Mutating a minibinder against an Rv2179c-like exoribonuclease domain

Our target was a 3'-5' exoribonuclease Rv2179c-like domain-containing protein, or possibly one domain of it. The site was a patch of helices and loops where methionine and aromatic side chains lay among acidic and polar ones.

The target sequence: MKYFYDTEFLEDGHTIDLISIGIVAEDGREYYAVNMEADWDRIQQHGWLRENVLPHLYAHGPREQVWQTREQIRTGVHRFLTKTPDTQLWAWFGAYDHVVLAQLFGPMIQLPHGIPMYTNDVRSLVDFTGITELPKQGGTAHDALEDARHVKVMHDYIGRALFAREHVGVVSIRAAVGVEKP

The starting minibinder, 63 residues long: RRNRRGLEPGDLDPDERATYEELERQFLAKYGDTPSIRRFIRFRLLQLTFDEFVDFFRRMIAR

Structure prediction before any mutation:
Amino acid sequence: MKYFYDTEFLEDGHTIDLISIGIVAEDGREYYAVNMEADWDRIQQHGWLRENVLPHLYAHGPREQVWQTREQIRTGVHRFLTKTPDTQLWAWFGAYDHVVLAQLFGPMIQLPHGIPMYTNDVRSLVDFTGITELPKQGGTAHDALEDARHVKVMHDYIGRALFAREHVGVVSIRAAVGVEKP
Amino acid sequence: RRNRRGLEPGDLDPDERATYEELERQFLAKYGDTPSIRRFIRFRLLQLTFDEFVDFFRRMIAR
Repeated sequence: MKYFYDTEFLEDGHTIDLISIGIVAEDGREYYAVNMEADWDRIQQHGWLRENVLPHLYAHGPREQVWQTREQIRTGVHRFLTKTPDTQLWAWFGAYDHVVLAQLFGPMIQLPHGIPMYTNDVRSLVDFTGITELPKQGGTAHDALEDARHVKVMHDYIGRALFAREHVGVVSIRAAVGVEKP
Repeated sequence: RRNRRGLEPGDLDPDERATYEELERQFLAKYGDTPSIRRFIRFRLLQLTFDEFVDFFRRMIAR
């Protein structure tokens, strides 16, 4: 099953650490957590994070259940991603997102069975397909759950646009007569 | 009631400080007494009004 995710994190060119994670599954399940053990002193001193990330944590943050320890996030993410077989991870510009996700479990070699050692990048789909006119995110940026939802929107759009391009003559005729179904 | 944000423990009056210390004690007992958890408590105090802080930590402790 495909899982679409995004993370917010603190990085300094040497280390990277989780602030929040959002995951959306193909079956409609959603997961969201904020790392209560993040370095909030460094995060508050980080001008960009303070202005762009912290306000969105408040949008979810009144709900006490989203604030979790590192161990709770590790357990929750593991359970969420392994509820279905053949897990595929998908992100947008996901190199750092994959490191942050993998670090929940320690070194890469310690990833639990059923969690992939790589993330597929929707940005690479753009390059491979040439489909560049993607749906715009209609609201909150730098909110891990909203951004994860939008990763799925972009992925699904590319899939439909690629199908339509590969069936140009047939799809155009069907769309013109109003009987087209995906 | 104080409705300002940006509080530190030293800004609290005696009644607020007593409430803060009891909530801190209960939270640390449930979630662990570590530097990262103590930092989280101060962070939430800094970002919330005191009434919001009390409500949040009572819910976290009840969870």

Every structure here, and every gain, loss or tie in binding, was estimated by computation and never measured.

At the start, the binder's first helix rested Phe27 and Tyr31 against target Met36. Its second helix set Phe40 against target Met36 and Trp67, and Phe43 against target Trp40, Gln44 and Trp67. Its third brought Phe56 and Met60 up to target Glu64 and Trp67. Each design was made from the best one so far, which I'll call the baseline.

For the first design, F40Y/F56Y, binding was expected to fall sharply. Each mutation added a hydroxyl to a ring beside target Trp67. Burying hydroxyls can be costly, but the binder could not be placed reliably, so that explanation remained a guess.

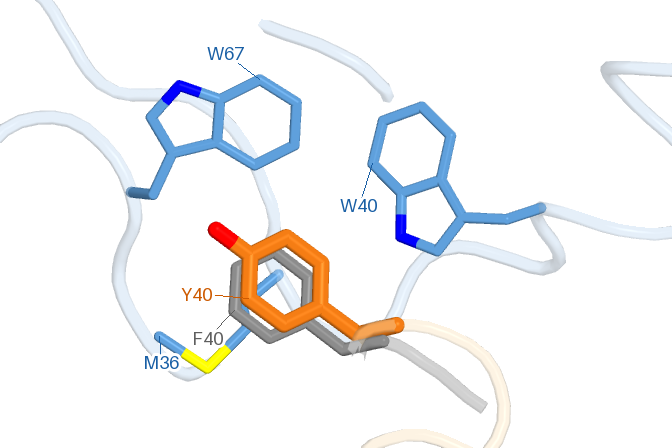
Here is F40Y by target Met36, Trp40 and Trp67, with the old side chain gray, the new one orange and target residues blue. Only one of the repeated predictions is pictured each time, with dashes for its possible hydrogen bonds; the discussion ignores those that don't recur across predictions.

With F27Y/F43L applied, predicted binding was greatly reduced. Again no trustworthy complex emerged. The old contacts suggested that a hydroxyl near target Met36, or the loss of a ring against the target's tryptophans, was poorly tolerated.

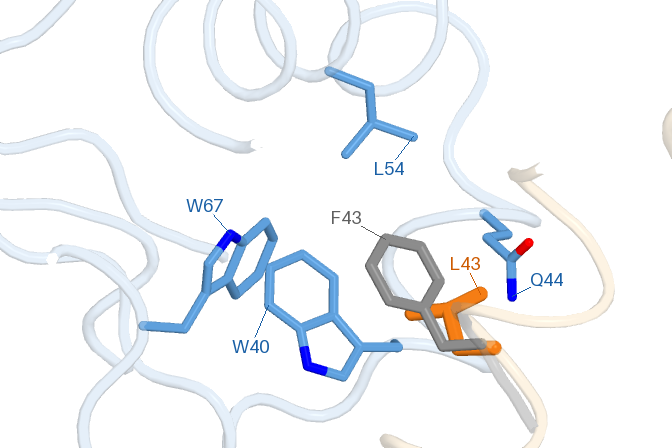
F43L is overlaid on the earlier pose, by target Trp40, Gln44, Leu54 and Trp67.

The computed verdict on D13P/M60F was reduced binding. Binder position 13, in a loop, had no lasting target contact either way. Phe60 kept the methionine's partners and reached target Met36, which binder Tyr31 lost. Crowding by the ring or strain from the proline could have been responsible.

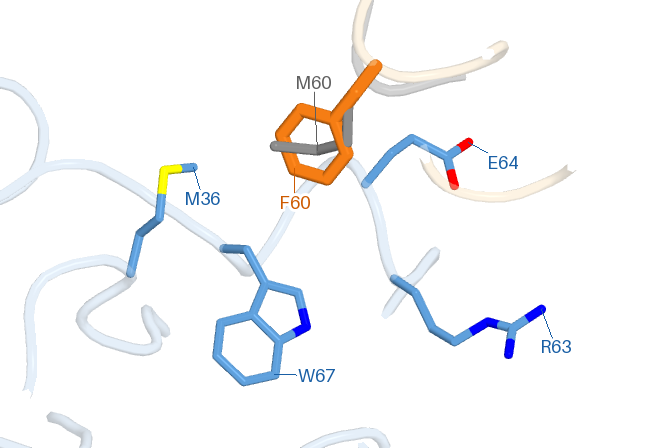
M60F appears with target Met36, Arg63, Glu64 and Trp67.

With S36A/R44M, modelled binding came out stronger than for the baseline. In the second helix, Ala36 gave up the serine's hydrogen bond to target Glu37 but stayed against it, while Met44 replaced arginine on target Trp67, perhaps as a better nonpolar partner. Binder Tyr31 and Phe43 gained target Thr69 and Leu54, respectively, although binder Arg39 lost its hydrogen bonds to the target backbone. This became the baseline.

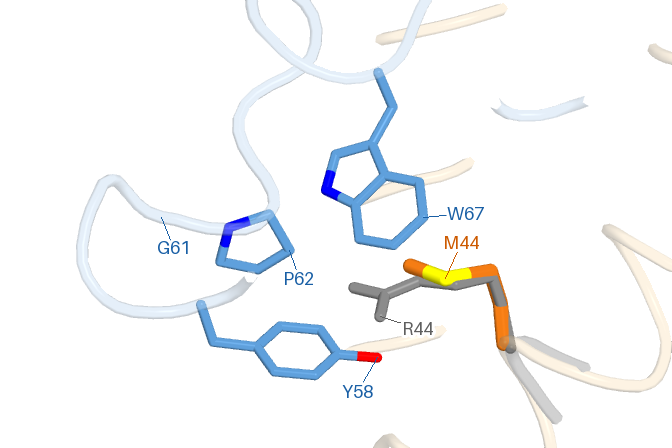
R44M is shown by target Tyr58, Gly61, Pro62 and Trp67.

Making F40S/F56A was predicted to compromise binding severely. Ser40 still touched target Met36 and Trp67 but lost Trp40, and Ala56 no longer held target Arg63 or Trp67. Such small side chains probably left hollows where the rings had been.

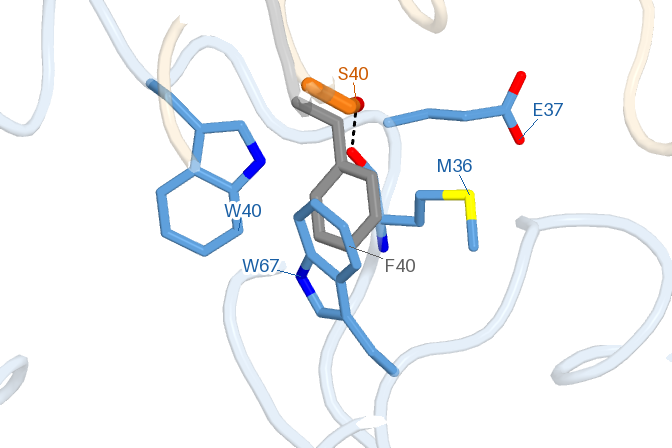
F40S sits by target Met36, Glu37, Trp40 and Trp67.

On F43N/M44Y, the computed call was far worse. Tyr44 added hydrogen bonds to target Tyr58 and Trp67, but Asn43 only grazed target Trp40 and Asp41. The new bonds apparently could not repay the loss of the phenylalanine's broad nonpolar contact.

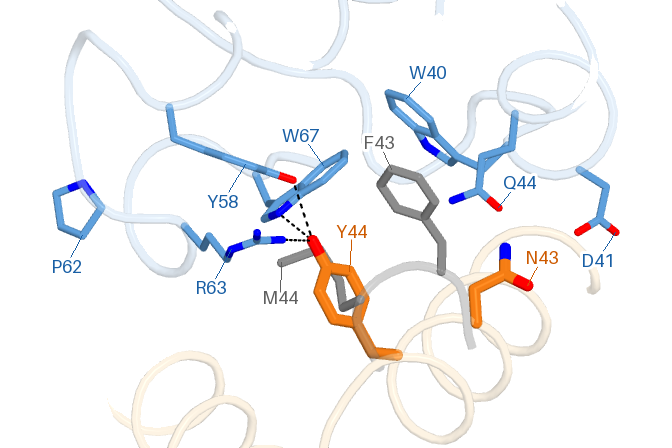
F43N/M44Y appears among target Trp40, Asp41, Gln44, Tyr58 and Trp67.

For I37M/M60L, binding was expected to rise. In the second helix, Ile37 had touched only target Met36, whereas the longer, flexible methionine also reached Glu37 and Thr69. Leu60 kept target Glu64 and let go of Trp67, and binder Tyr31 lost target Met36. The methionine's reach may have helped, though neither mutation was tested alone. Both were carried forward.

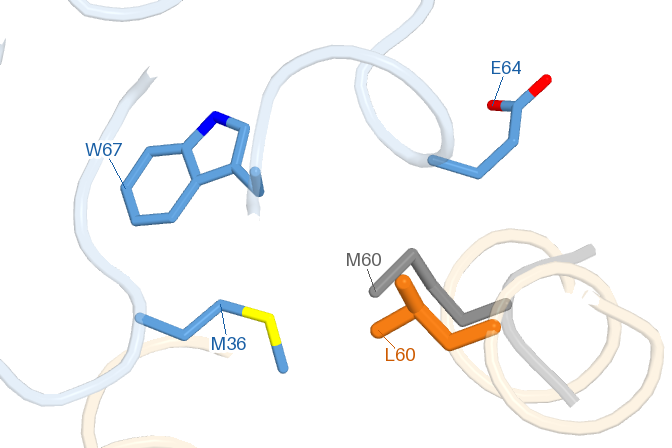
M60L is drawn with target Met36, Glu64 and Trp67.

With M44Q/L46S applied, predicted binding was enhanced. The binder's new Gln44 left target Trp67 to hydrogen-bond with Tyr58, and binder Gln47 and Leu48 settled against that same ring. Ser46 formed a hydrogen bond to the target's own Gln44, which leucine had merely brushed. Polar side chains seemed to suit these polar partners, and this design became the baseline.

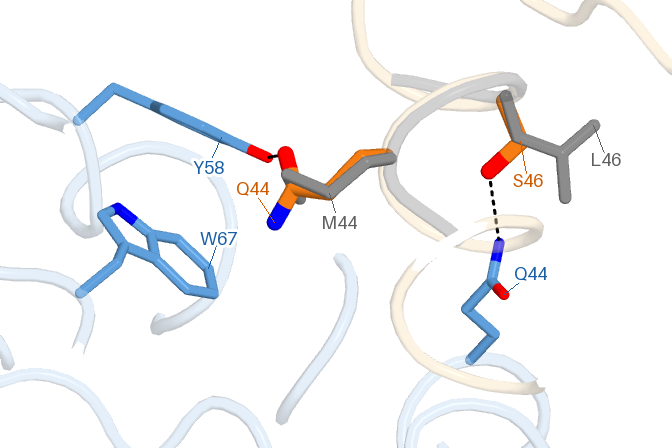
M44Q/L46S is shown with target Gln44, Tyr58 and Trp67.

The computed verdict on F56Y/R59K was weaker binding. In the third helix, Lys59 added a salt bridge to target Glu64, which arginine had simply leaned against. But Tyr56 lost target Trp67, and binder Gln44 lost target Tyr58, which may have outweighed the new charge pair.

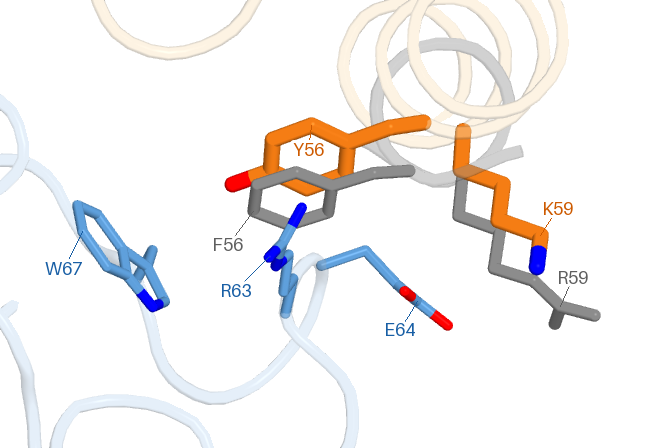
F56Y/R59K sits by target Arg63, Glu64 and Trp67.

With F40I/R59T, modelled binding came out far weaker than for the baseline. Ile40 retained target Met36 and Trp67 and added Trp40, while Thr59 still touched target Glu64. Binder Tyr31 lost target Met36, but the contacts did not explain so large a drop.

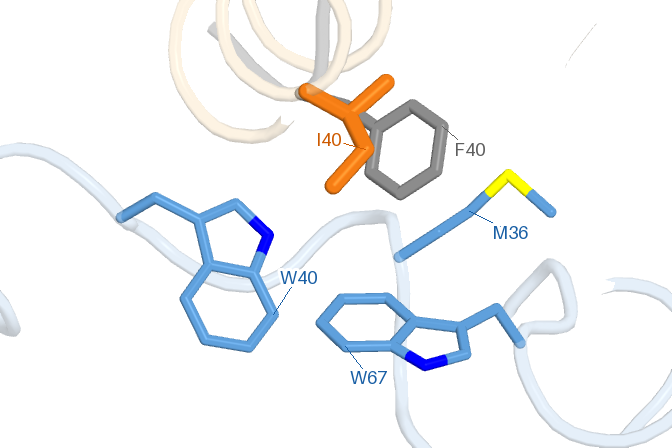
F40I appears with target Met36, Trp40 and Trp67.

Making R39L/F56Y was predicted to weaken binding badly. Leu39 stayed by target Asp39 but could not keep the arginine's salt bridge, and binder Arg42 lost its bridge to target Asp41. Tyr56 again came away from target Trp67. Both charge pairing and aromatic packing appeared to suffer.

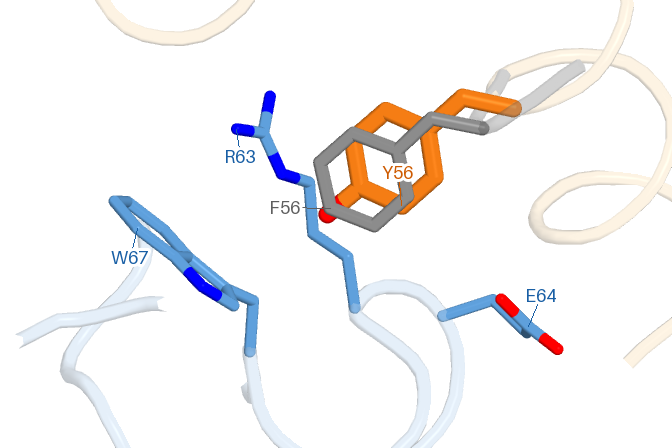
F56Y is drawn beside target Arg63, Glu64 and Trp67.

On A36S/R39F, the computed call was worse. Ser36 only skimmed target Glu37, where alanine had nestled. Phe39 stayed against target Asp41, but the salt bridges to target Asp39 and Asp41 vanished again, suggesting that this acidic stretch preferred a positive partner.

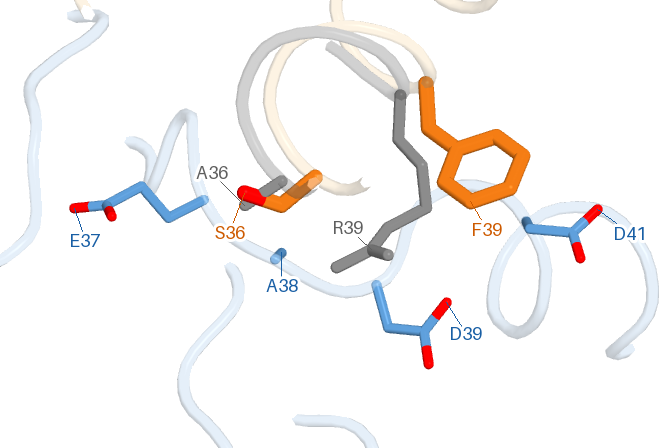
A36S/R39F lies along target Glu37, Ala38, Asp39 and Asp41.

For F27M/F56N, binding was expected to fall steeply. Met27 hardly reached target Met36, where the ring had rested, and Asn56 kept target Arg63 while losing Glu64 and Trp67. Neither replacement seemed able to supply a phenylalanine's broad, flat surface.

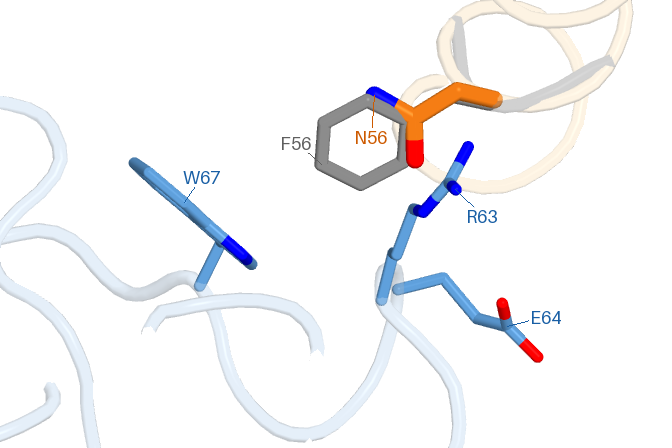
F56N is shown by target Arg63, Glu64 and Trp67.

With F40L/L48K applied, predicted binding was greatly reduced. These mutations removed the ring against target Met36 and Trp67 and put a charge at the loop position that had touched target Tyr58. Either could have hurt, and there was no dependable structure to say how.

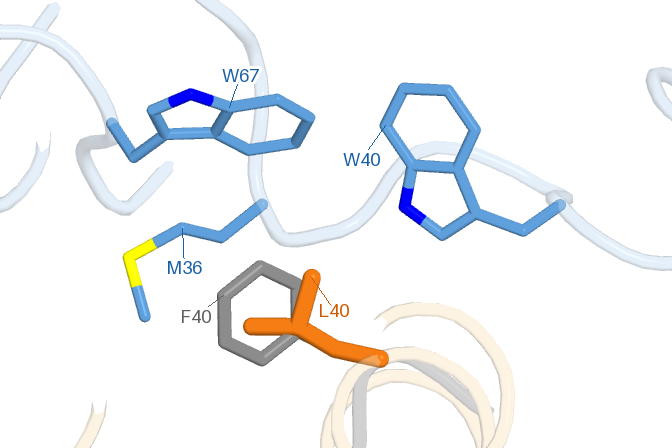
F40L is overlaid on the earlier pose, by target Met36, Trp40 and Trp67.

The computed verdict on Y31T/F40A was much weaker binding. Thr31 lost the tyrosine's hold on target Met36 and Thr69, and Ala40 kept Met36 but lost Trp67. Shrinking both residues probably stripped away much of the packing around the target's methionine.

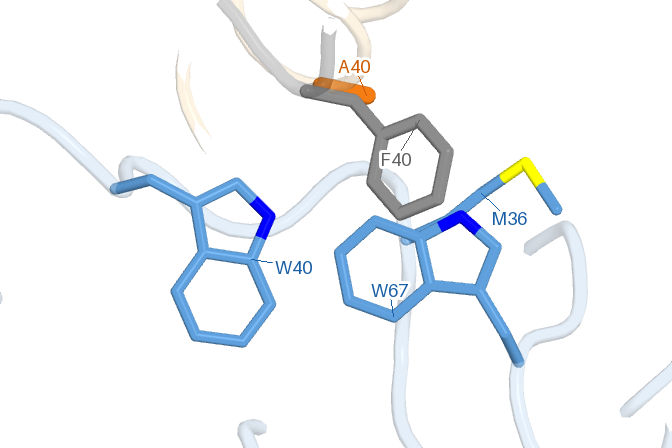
F40A appears beside target Met36, Trp40 and Trp67.

With Y31F/E52D, modelled binding came out about equal to the baseline. Phe31 kept target Met36 and Thr69, so the hydroxyl looked dispensable. In the third helix, Asp52 made a backbone hydrogen bond to target Arg63, which glutamate had scarcely touched, and binder Asp55 gained a salt bridge there. These brought no evident net benefit, and the baseline stayed.

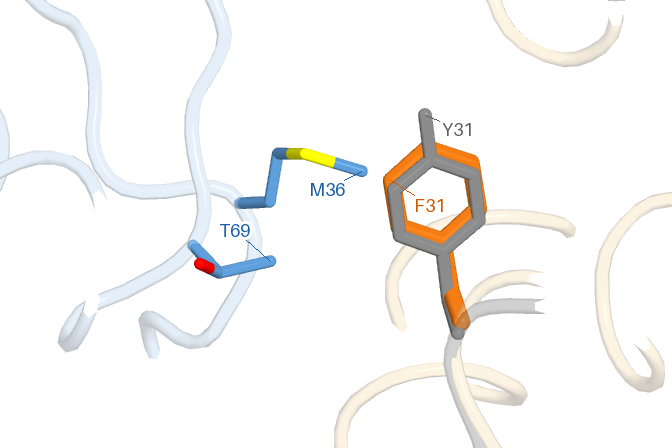
Y31F is drawn with target Met36 and Thr69.

Making F27L/F40W was predicted to compromise binding. Leu27 lost target Met36, while the binder's new Trp40 kept target Met36 and Trp67 and reached the target's own Trp40. Binder Arg63 lost its hydrogen bond to the backbone of target Trp67. The larger ring may have preserved local packing while displacing its neighbours.

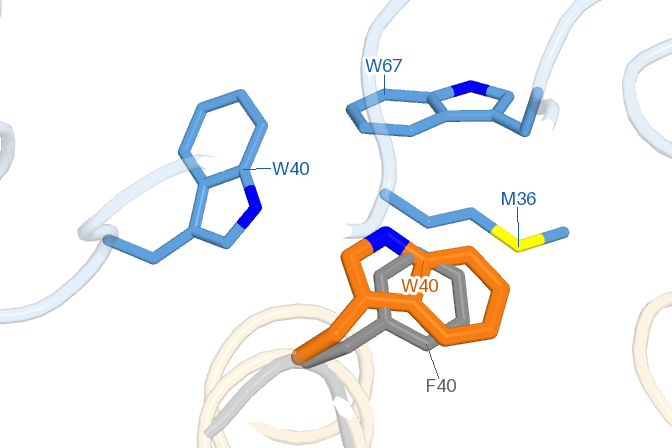
F40W sits among target Met36, Trp40 and Trp67.

On R39G/Q44I, the computed call was worse. Gly39 gave up the arginine's contacts with target Asp39 and Asp41, and Ile44 traded the hydrogen bond to target Tyr58 for contact with Trp67. Losing these matched polar interactions plausibly explained the decline, although glycine could also have loosened the helix.

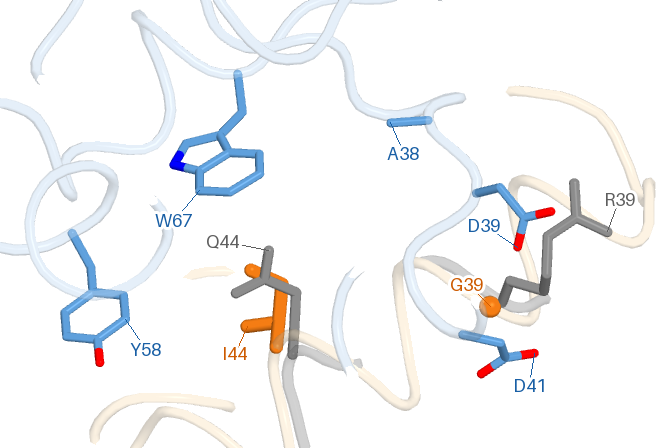
R39G/Q44I appears with target Ala38, Asp39, Asp41, Tyr58 and Trp67.

So the best design overall carried S36A/I37M/R44Q/L46S/M60L, with position 44 having passed through methionine. Its interface was confidently modelled, and its predicted binding was far better than at the start.

The final sequence: RRNRRGLEPGDLDPDERATYEELERQFLAKYGDTPAMRRFIRFQLSQLTFDEFVDFFRRLIAR

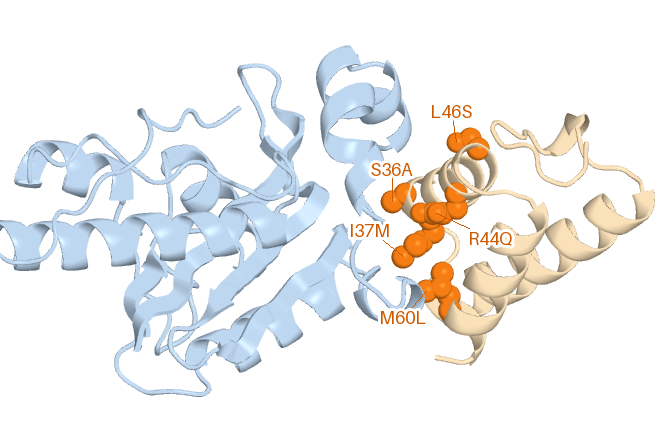
The whole final complex shows the target in pale blue, the binder in pale orange and side chains that differ from the start as orange spheres.

What, then, did this target want from a binder? The predictions favored an aromatic core over target Met36, Trp40 and Trp67, built from binder Phe27, Phe40, Phe43 and Phe56, with either tyrosine or phenylalanine at 31. Every design that replaced one of the four core phenylalanines fared worse, although mutations always came in pairs, so the individual costs stayed uncertain.

Around that core, they favored binder Ala36 and Met37 by target Glu37, Leu60 by target Glu64, and arginines at 39 and 42 facing target Asp39 and Asp41. They also favored hydrogen-bonding side chains, with glutamine at 44 for target Tyr58 and serine at 46 for target Gln44. They argued against shrinking the core rings, adding hydroxyls to those phenylalanines or removing the positive charge at 39, and against counting on a new hydrogen bond or salt bridge to make up for lost aromatic packing.